The target is the TRAM domain of tRNA-2-methylthio-N(6)-dimethylallyladenosine synthase from Ehrlichia chaffeensis.

Target sequence: RNMIGQTCSVLFNNKKGKFDNQIIGKTEYMQSCYINTDNTNQFYNSILPIKIIDAYQNSVTGIVVN

Starting antibody Fv, with VH and VL each numbered sequentially: VH: QVQLVQSGAEVKKPGESLKISCKGSGYDFTDHNIGWVRQKPGKGLEWVGIISLLYDSIRYSPSFQGLVTFSADKSSSTAYLQWSSLQASDTAIYYCARLGWGWNPEEESVWGQGTTVTVSS VL: QSVLTQPPSASGTPGQRVTISCSGGSSNIGVGYVNWYQQLPATAPKLLIYNAKQRPSGVSDRFSGSKSGTSASLAISGLQSVDEADYFCAAIEVDSLGWLFGGGTKLTVL

A model of the two together, with the target as the first chain:
């Protein structure tokens, strides 16, 4: 299904991305979800609603809503 | 190796239709989005829209909604930008590009050479 | 429609440091997805900075990017004549899920 524009629940653990302003979570469909943000600490051990802005075969990128 | 090659320059009159092409090679064409970007003479870049080949879905910039049509032929790895009725104000260079905000934008970012479209009476 | 604002021009002499600003809002620059592009005359844009501050391989470390709040900045240190080009910022626009480009800055090396 087209995930772009949809809001998904994403679980964030302690996994940082390649960059210091990037964090990685998992969607309920087990896709990697990459977030670029200045404030990575707020994502520690949380489930957040993420609006998907781009999607690829095995990963998505998005932004936190609200 | 990864490249986007666009069709050649076009000279048209107002009211004529036009379809320009963007052929991808060196990668799996359906794994990436294709965006279209307009640059009028002496002006900056304007986002026209983007087509997701993963979902076969299209988003147009509000400024271009209803003015252009995107399509693609996955079997030939080619994306298209089309006008049903050109206007003089459509005179510009049109780029296709792999545009994305994903995990590795440096791998994503590939631009075609641009297609110059000139519309004059 | 939302706009990213850049100064229309900038200049410097060889060896100087020049900065180019890009102002937007909370629904675009403030989100954090910001790219910079260099466009040499008669060529397609080339990605110079992504994710606000990351440099692609092959791009000189004289180029750096930063972001604070709803503004982003591109800095060029050790200015060289080959840096003379147009520079554009770009950001996601949350409301449309589209791309915004700044109006561009023409950099002249004096």
């Amino acid at each position: 299904r087209n995930m772009i524009g949809q809001t998904c629940s994403v679980l964030f653990n302690n996994k940082k991305g390649k960059f210091d302003n990037q964090i990685i979570g998992k969607t309920e469909y087990m896709q990697s979800c990459y977030i670029n943000t200045d404030n990575t600490n707020q994502f520690y051990n949380s489930i957040l609603p993420i609006k998907i802005i781009d999607a690829y075969q095995n990963s998505v990128t998005g932004i936190v809503v609200n | 190796q990864v490249q986007l090659v666009q069709s050649g320059a076009e000279v048209k009159k107002p009211g004529e239709s036009l379809k320009i092409s963007c052929k991808g090679s060196g990668y799996d064409f359906t794994d990436h989005n294709i965006g279209w970007v307009r640059q009028k003479p002496g002006k900056g870049l304007e986002w026209v829209g983007i087509i997701s080949l993963l979902y076969d879905s299209i988003r147009y910039s509000p400024s271009f909604q209803g003015l252009v049509t995107f399509s693609a032929d996955k079997s030939s790895s080619t994306a298209y930008l089309q006008w049903s009725s050109l206007q003089a104000s459509d005179t510009a260079i049109y780029y296709c590009a792999r545009l994305g905000w994903g995990w590795n934008p440096e791998e994503e970012s590939v631009w075609g050479q641009g297609t110059t479209v000139t519309v004059s009476s | 429609q939302s706009v990213l604002t850049q100064p229309p021009s900038a200049s410097g002499t060889p060896g100087q440091r020049v900065t180019i600003s890009c102002s937007g809002g909370s629904s675009n620059i403030g989100v954090g997805y910001v790219n910079w592009y260099q466009q040499l005359p008669a060529t397609a844009p080339k990605l110079l900075i992504y994710n606000a501050k990351q440099r692609p391989s092959g791009v000189s470390d004289r180029f750096s990017g930063s972001k604070s709040g709803t503004s982003a900045s591109l800095a060029i240190s050790g200015l060289q004549s080959v840096d003379e080009a147009d520079y554009f910022c770009a950001a996601i626009e949350v409301d449309s899920l589209g791309w915004l480009f700044g109006g561009g800055t023409k950099l002249t090396v004096l």

All structures and binding changes here are computed predictions, not measurements.

## Design 1

The starting Fv is the first reference. Its VH Arg59 grazes target Ile4, Ile53 and Asp54. Does R59K hurt binding?

Prediction: Yes, it hurts. Lysine makes no lasting target contact, although VL gains hydrogen bonds elsewhere. The charge is unchanged, so arginine's reach or broader tip may matter.

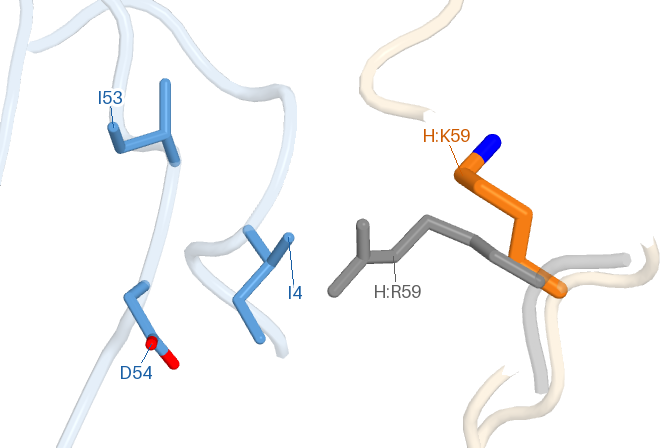
VH R59K near target Ile4, Ile53 and Asp54, with the old side chain gray, the new one orange and target residues blue. The close-ups each come from a single predicted structure, whose polar contacts are dashed; the text counts only contacts that most of the models share.

## Design 2

VH Tyr55 rests against target Arg1, Asn2, Ile4 and Ala55. VH Trp101 contacts target Ile53, and its backbone hydrogen-bonds to Asp54 and Thr61. Are Y55S and W101Y together harmful or helpful?

Prediction: Very harmful, apparently. No reliable pose emerges. Shrinking both aromatics probably removes important packing, but their effects cannot be separated.

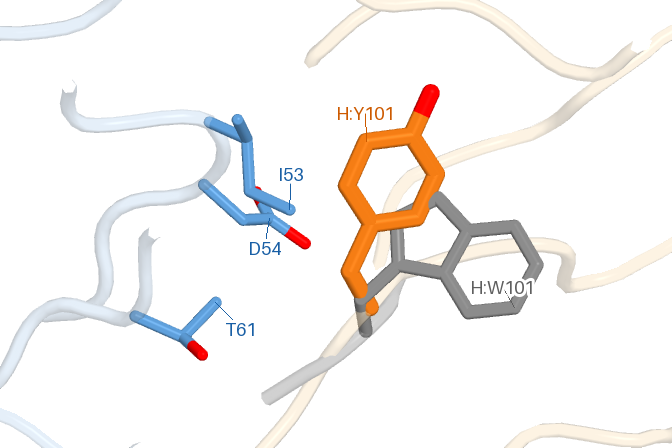
VH W101Y beside target Ile53, Asp54 and Thr61.

## Design 3

VH Ser52 brushes target Ile4. VL Asn51 touches target Asn36 and makes a backbone hydrogen bond with Asn21, while VL Gln54 lies against target Phe19. Tighter or looser binding after VH S52N with VL N51W and Q54Y?

Prediction: Tighter, and this becomes the reference. VH Asn52 meets target Ile4 and hydrogen-bonds to the Ala55 backbone. VL Trp51 covers target Phe19, Gln22 and Asn36, while VL Tyr54 contacts Phe19 and hydrogen-bonds to Asp20 and Asn21. Aromatics with polar groups plausibly suit this mixed loop, though no mutation earns individual credit.

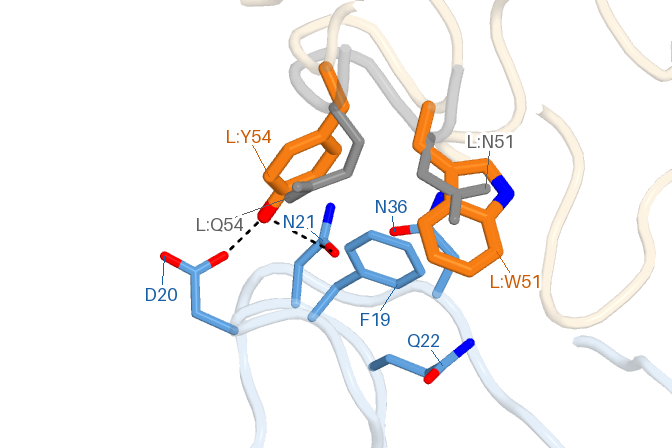
VL N51W and Q54Y with target Phe19, Asp20, Asn21, Gln22 and Asn36.

## Design 4

VH Asp31 skims target Tyr56 and Gln57, VH Asn52 engages Ile4 and Ala55, and VL Leu97 sits against Ile4, Lys51 and Ile53. How does VH D31S and N52P with VL L97K stack up against the reference?

Prediction: Far behind, without a dependable pose. Proline cannot donate asparagine's hydrogen bond, and lysine would bring charge to a greasy patch beside target Lys51. Either could contribute.

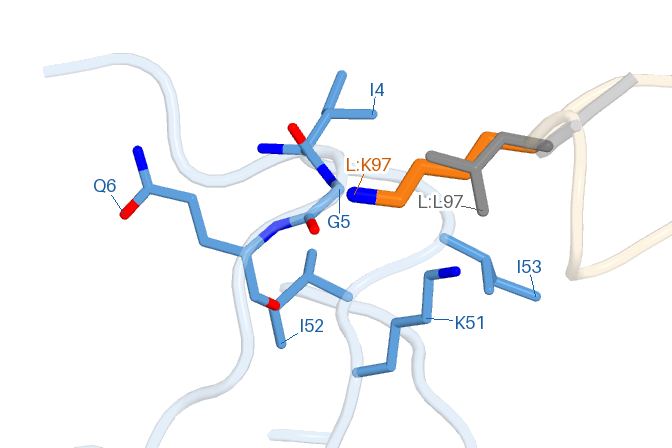
VL L97K laid onto the reference pose, near target Ile4, Lys51 and Ile53.

## Design 5

VH Trp103 leans on target Tyr34, and its backbone hydrogen-bonds to Gln22. True or false: W103I would outperform the reference in binding.

Prediction: True, so it is the new reference. Isoleucine keeps those contacts and adds target Tyr56 and Thr61, while VH Asn104 reaches Phe19. The branched side chain may fit this surface better, enough to offset backbone hydrogen bonds lost by VH Trp101 and Gly102.

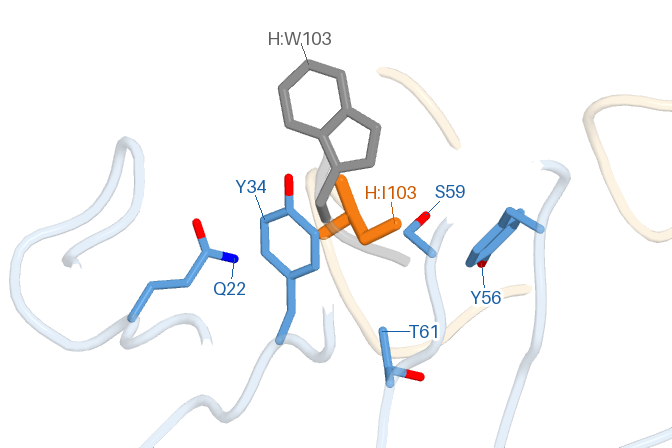
VH W103I among target Gln22, Tyr34, Tyr56 and Thr61.

## Design 6

VH Ser57 lightly touches target Asn2 and Ile4, and VL Trp51 covers Phe19 and Asn36. Do VH S57V and VL W51N hurt binding?

Prediction: Yes, they do. Valine settles against target Ile4, but VL Asn51 retains only Asn36. Losing the ring against Phe19 is a plausible cause, though valine may share the blame.

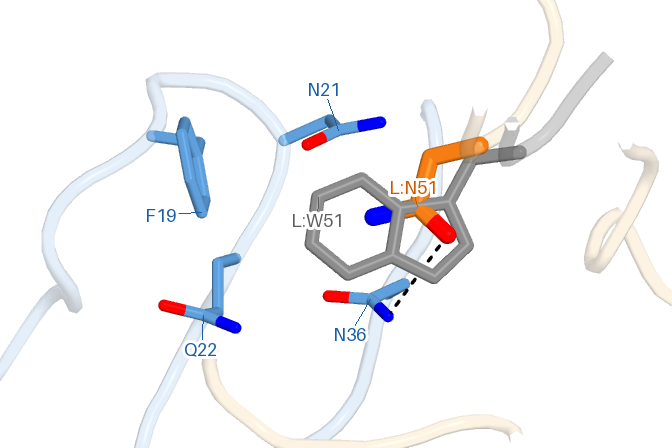
VL W51N near target Phe19, Asn21, Gln22 and Asn36.

## Design 7

VH Ile103 contacts target Tyr34, Tyr56 and Thr61. VL Tyr54 touches target Asn21 and hydrogen-bonds to Asp20. Is VH I103L with VL Y54R harmful or helpful?

Prediction: Harmful, apparently. Leucine loses target Thr61. Arginine forms a salt bridge with Asp20, bonds to Asn21 and contacts Phe19, but VL Tyr50 leaves Phe19. The lost packing may outweigh an exposed charge pair.

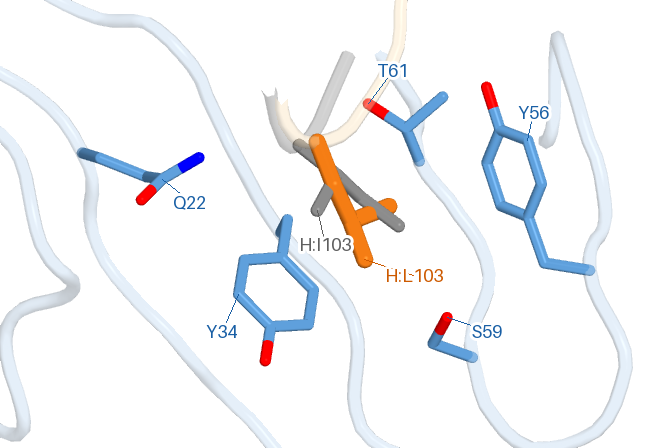
VH I103L beside target Tyr34, Tyr56 and Thr61.

## Design 8

VL Lys53 forms a salt bridge with target Asp38. Tighter or looser binding after K53R?

Prediction: Neither, really, so the reference stays. Arginine pairs with target Asp20 as well as Asp38, while VH Ile103 loses Thr61. Competition from water may make the added salt bridge worth little.

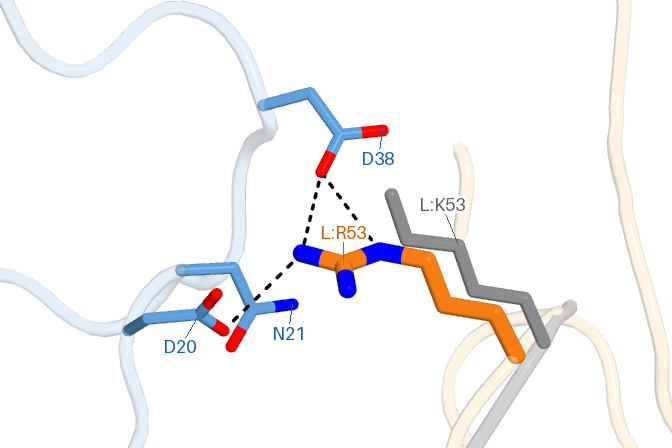
VL K53R with target Asp20, Asn21 and Asp38.

## Design 9

VH Gly102 grazes target Asn36 and Thr61, VH Ile103 lies against Tyr34, Tyr56 and Thr61, and VH Asn104 touches Phe19. How does G102A with I103N and N104T compare with the reference?

Prediction: Far behind it. VH Ala102 meets target Asp54, Ala55 and Tyr56, and VH Thr104 keeps Phe19. VH Asn103, however, retains only Tyr56 and loses the backbone bond to Gln22. A polar residue may suit this aromatic surface poorly, and replacing glycine may distort the loop.

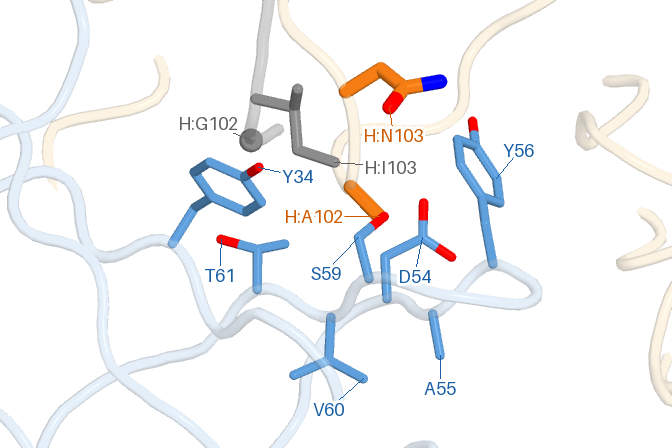
VH I103N and G102A near target Tyr34, Asp54, Tyr56 and Thr61.

## Design 10

VH Asp31, Gly102 and Glu107 make only glancing contacts: with target Tyr56, with Asn36 and Thr61, and with Lys18, respectively. True or false: combining D31R, G102Y and E107R would outperform the reference.

Prediction: False, it would fall far short. VH Arg31 hydrogen-bonds to target Gln57, VH Tyr102 meets Asp54 and Tyr56, and VH Arg107 finds no stable partner. VH Ile103 loses Thr61, so bulk at 102 may displace the loop, though the charge reversals could also matter.

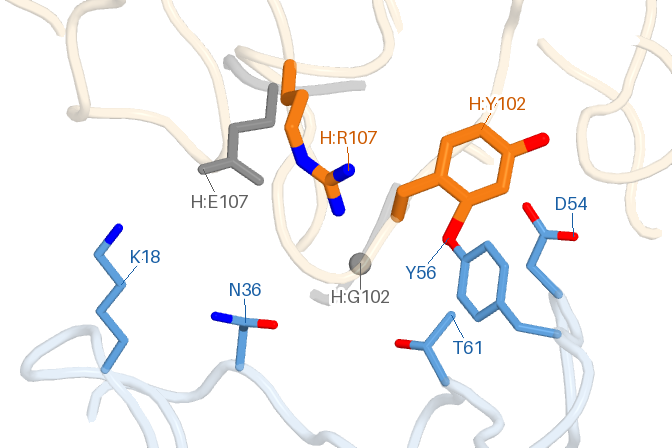
VH G102Y and E107R with target Lys18, Asp54, Tyr56 and Thr61.

## Design 11

VL Tyr33 contacts target Asn36, Ile53 and Ile63 and hydrogen-bonds to the Asn36 and Gly62 backbones. VL Tyr50 touches target Phe19, and VL Ile92 touches Ile53. Do Y33R, Y50G and I92F hurt binding?

Prediction: Yes, badly. VL Arg33 bonds to target Thr61 and Gly62 but loses tyrosine's packing, and VL Gly50 abandons Phe19. VL Phe92 adds Ile63, which probably cannot compensate for the missing tyrosine rings.

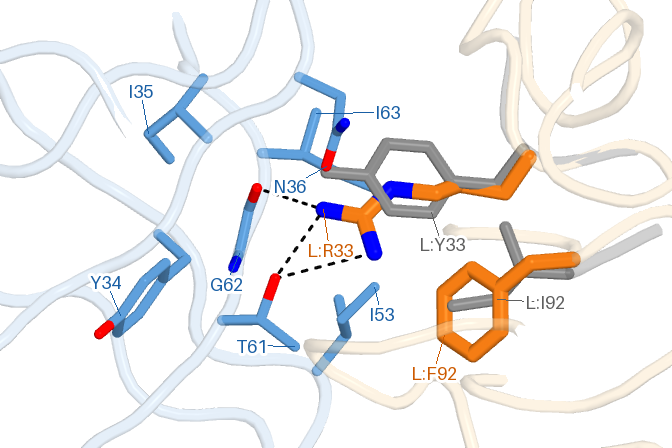
VL Y33R and I92F near target Asn36, Ile53, Thr61, Gly62 and Ile63.

## Design 12

In the current reference, VH Trp101 only brushes target Ile53 and Asp54, while VL Ile92 rests on Ile53. Is VH W101R with VL I92Y harmful or helpful?

Prediction: Harmful, apparently. Both new residues contact target Ile53, with arginine hydrogen-bonding to Thr61 and tyrosine to the Ile53 backbone. VL Tyr33 loses its bonds to the target backbone and VL Val31 leaves Ile63, suggesting that the substitutions disturb their neighbours.

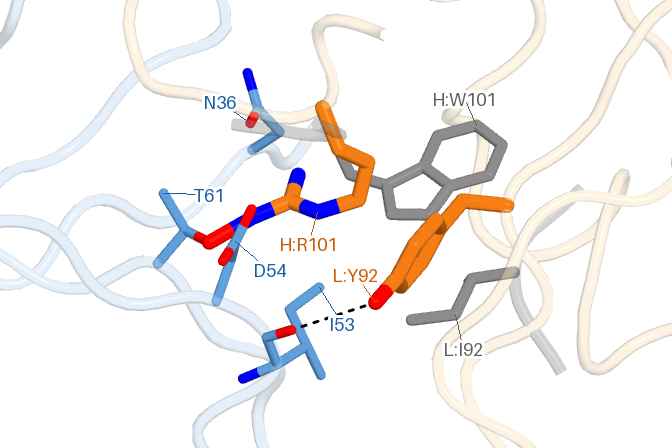
VH W101R and VL I92Y around target Ile53, Asp54 and Thr61.

## Design 13

VH Ile103 contacts target Tyr34, Tyr56 and Thr61. VL Tyr33 spans target Asn36, Ile53 and Ile63, bonding to the Asn36 and Gly62 backbones. Tighter or looser binding after VH I103W and VL Y33H?

Prediction: Tighter, making this the reference. VH Trp103 reaches target Lys18, Phe19 and Tyr34, while VL His33 touches only Asn36. The backbone bonds from VH Trp101 and Gly102 to target Asp54, Thr61 and Tyr56 return. This sequence differs from the already surpassed design 3 only by Y33H, so histidine helps alongside Trp103, perhaps by leaving the VH loop more room.

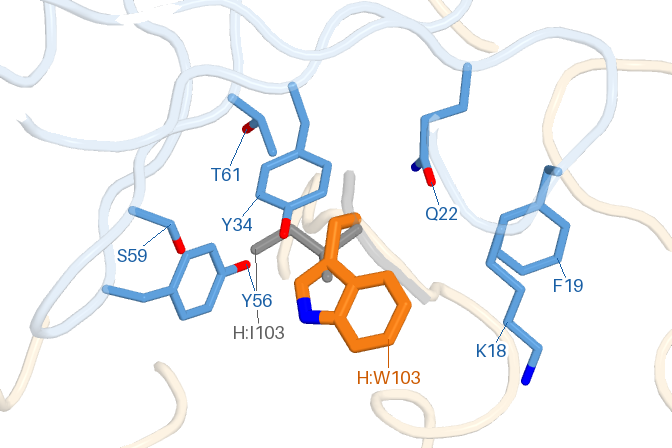
VH I103W among target Lys18, Phe19, Gln22 and Tyr34.

## Design 14

VH Ser57 hydrogen-bonds to target Asn2. VL Tyr54 bonds to target Asp20 and touches Asn21. How does VH S57K with VL Y54E stack up against the reference?

Prediction: Far behind it. Lysine bonds to the target's Ile4 backbone instead, and VH Tyr55 loses contact with Ile4. Glutamate only skims target Asn21, and repulsion from Asp20 may add to the damage.

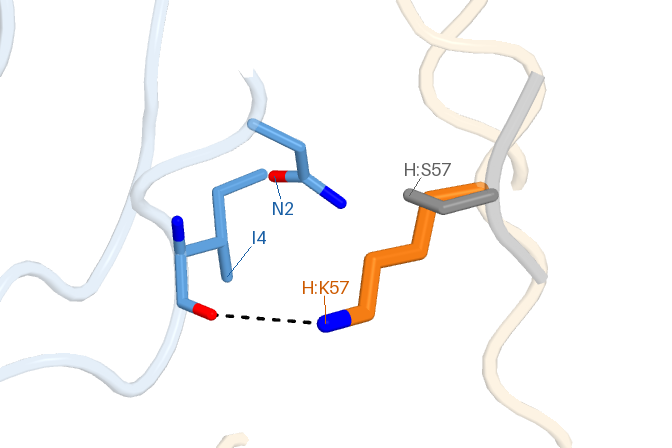
VH S57K beside target Asn2 and Ile4.

## Design 15

VH Glu107 has no persistent target contact, and VL Lys53 pairs with target Asp38. True or false: VH E107V with VL K53R would outperform the reference.

Prediction: False, the two would roughly tie, and the reference stands. Valine also stays off the target, while arginine again adds Asp20. Given design 8, both mutations look about neutral.

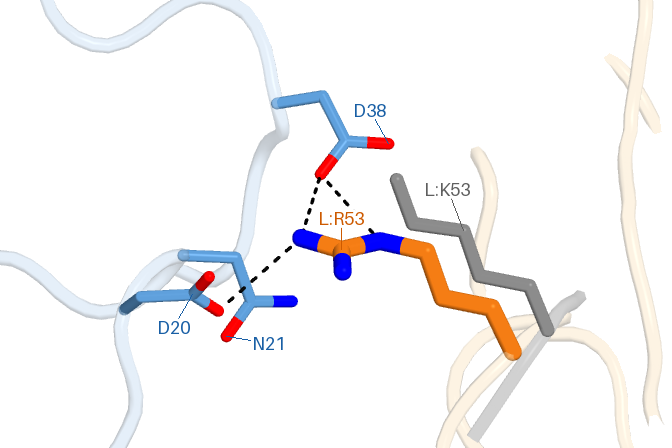
VL K53R near target Asp20, Asn21 and Asp38.

## Design 16

VL Ile92 contacts target Ile53, and VL Leu97 lies across Ile4, Gly5, Lys51 and Ile53. Do I92V and L97A hurt binding?

Prediction: Yes, severely. Valine keeps target Ile53 and adds Ile63, but alanine hardly reaches the surface. VH Trp101 and Gly102 also lose backbone bonds. Uncovering the hydrophobic patch under Leu97 is the likelier cause, though it is not isolated.

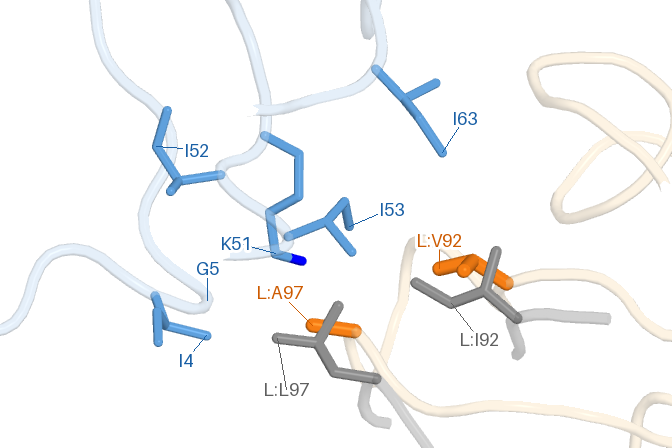
VL L97A and I92V with target Ile4, Lys51, Ile53 and Ile63.

## Design 17

VH Gly100 makes faint contact with target Asp54 and Tyr56. Is G100L harmful or helpful?

Prediction: Very harmful, apparently. Leucine gains no firm contact, and neighbouring VH Trp101 loses target Ile53 and its backbone bonds to Asp54 and Thr61. Glycine's size or flexibility probably lets this loop lie against the target.

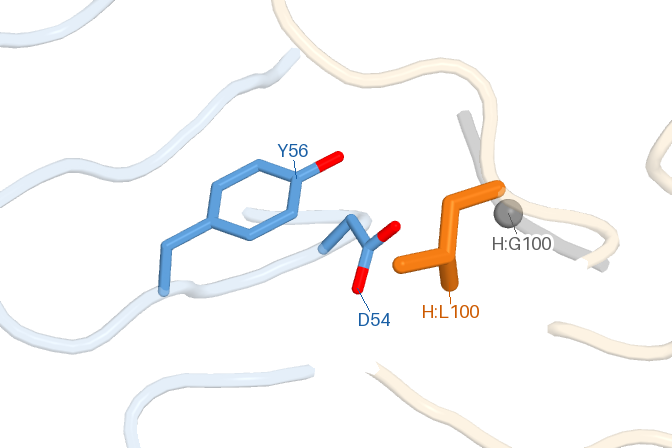
VH G100L near target Asp54 and Tyr56.

## Design 18

VH Trp103 covers target Lys18, Phe19 and Tyr34. VL His33 touches target Asn36, and VL Trp51 contacts Phe19, Asn21 and Asn36. Tighter or looser binding after VH W103G with VL H33Y and W51N?

Prediction: Much looser. Glycine merely grazes target Gln22 and Asn36, and VL Asn51 keeps only Asn36. VL Tyr33 regains Ile53 and its bonds to the target backbone, but stripping both tryptophans from Phe19 probably costs more.

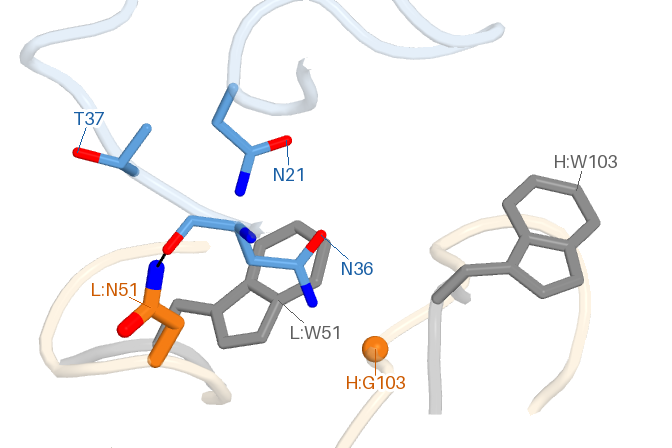
VH W103G and VL W51N near target Asn21, Asn36 and Thr37, with the reference laid onto the new pose.

## What the predictions favor

Design 13 is the best overall, predicted to bind far better than the start through a confidently modelled interface. It carries VH S52N and VL Y33H, N51W and Q54Y, with VH 103 back at tryptophan.

Final sequence: VH: QVQLVQSGAEVKKPGESLKISCKGSGYDFTDHNIGWVRQKPGKGLEWVGIINLLYDSIRYSPSFQGLVTFSADKSSSTAYLQWSSLQASDTAIYYCARLGWGWNPEEESVWGQGTTVTVSS VL: QSVLTQPPSASGTPGQRVTISCSGGSSNIGVGHVNWYQQLPATAPKLLIYWAKYRPSGVSDRFSGSKSGTSASLAISGLQSVDEADYFCAAIEVDSLGWLFGGGTKLTVL

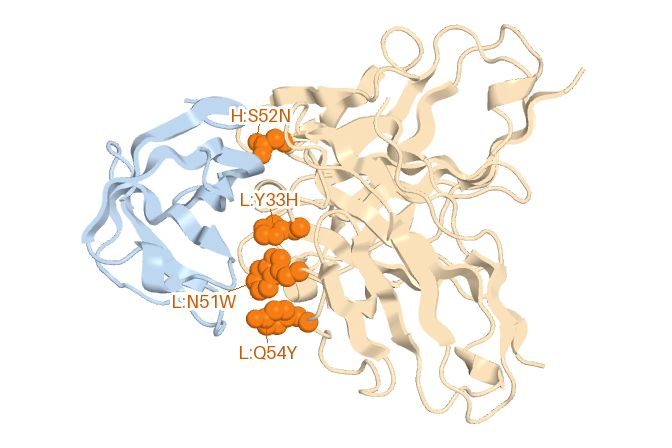
The final complex, with the target pale blue, the binder pale orange and side chains differing from the start as orange spheres.

The predictions favor aromatic cover around target Phe19, Asn21 and Tyr34, supplied by VH Trp103 and VL Tyr50, Trp51 and Tyr54, with Tyr54 also bonding to Asp20. VH 103 appears to need a sizeable hydrophobic residue, with isoleucine preferred alongside VL Tyr33. Alongside Trp103, the smaller His33 beats tyrosine despite touching less of the target.

The patch around target Ile4 and Ile53 appears to want hydrophobic partners: VL Ile92 and Leu97, and VH Tyr55 and Trp101. Nearby, small polar VH Asn52 and Ser57 bond to target Ala55 and Asn2, and arginine is favored over lysine at VH 59. Glycine at VH 100, and probably 102, seems to keep the loop backbone close to target Asp54, Tyr56 and Thr61.

The predictions argue against enlarging those glycines, shrinking the large hydrophobic residues to serine, alanine or glycine, and placing like charges beside target Asp20 or Lys51, though most of this evidence comes from combined mutations. An extra salt bridge at the edge brings no predicted gain.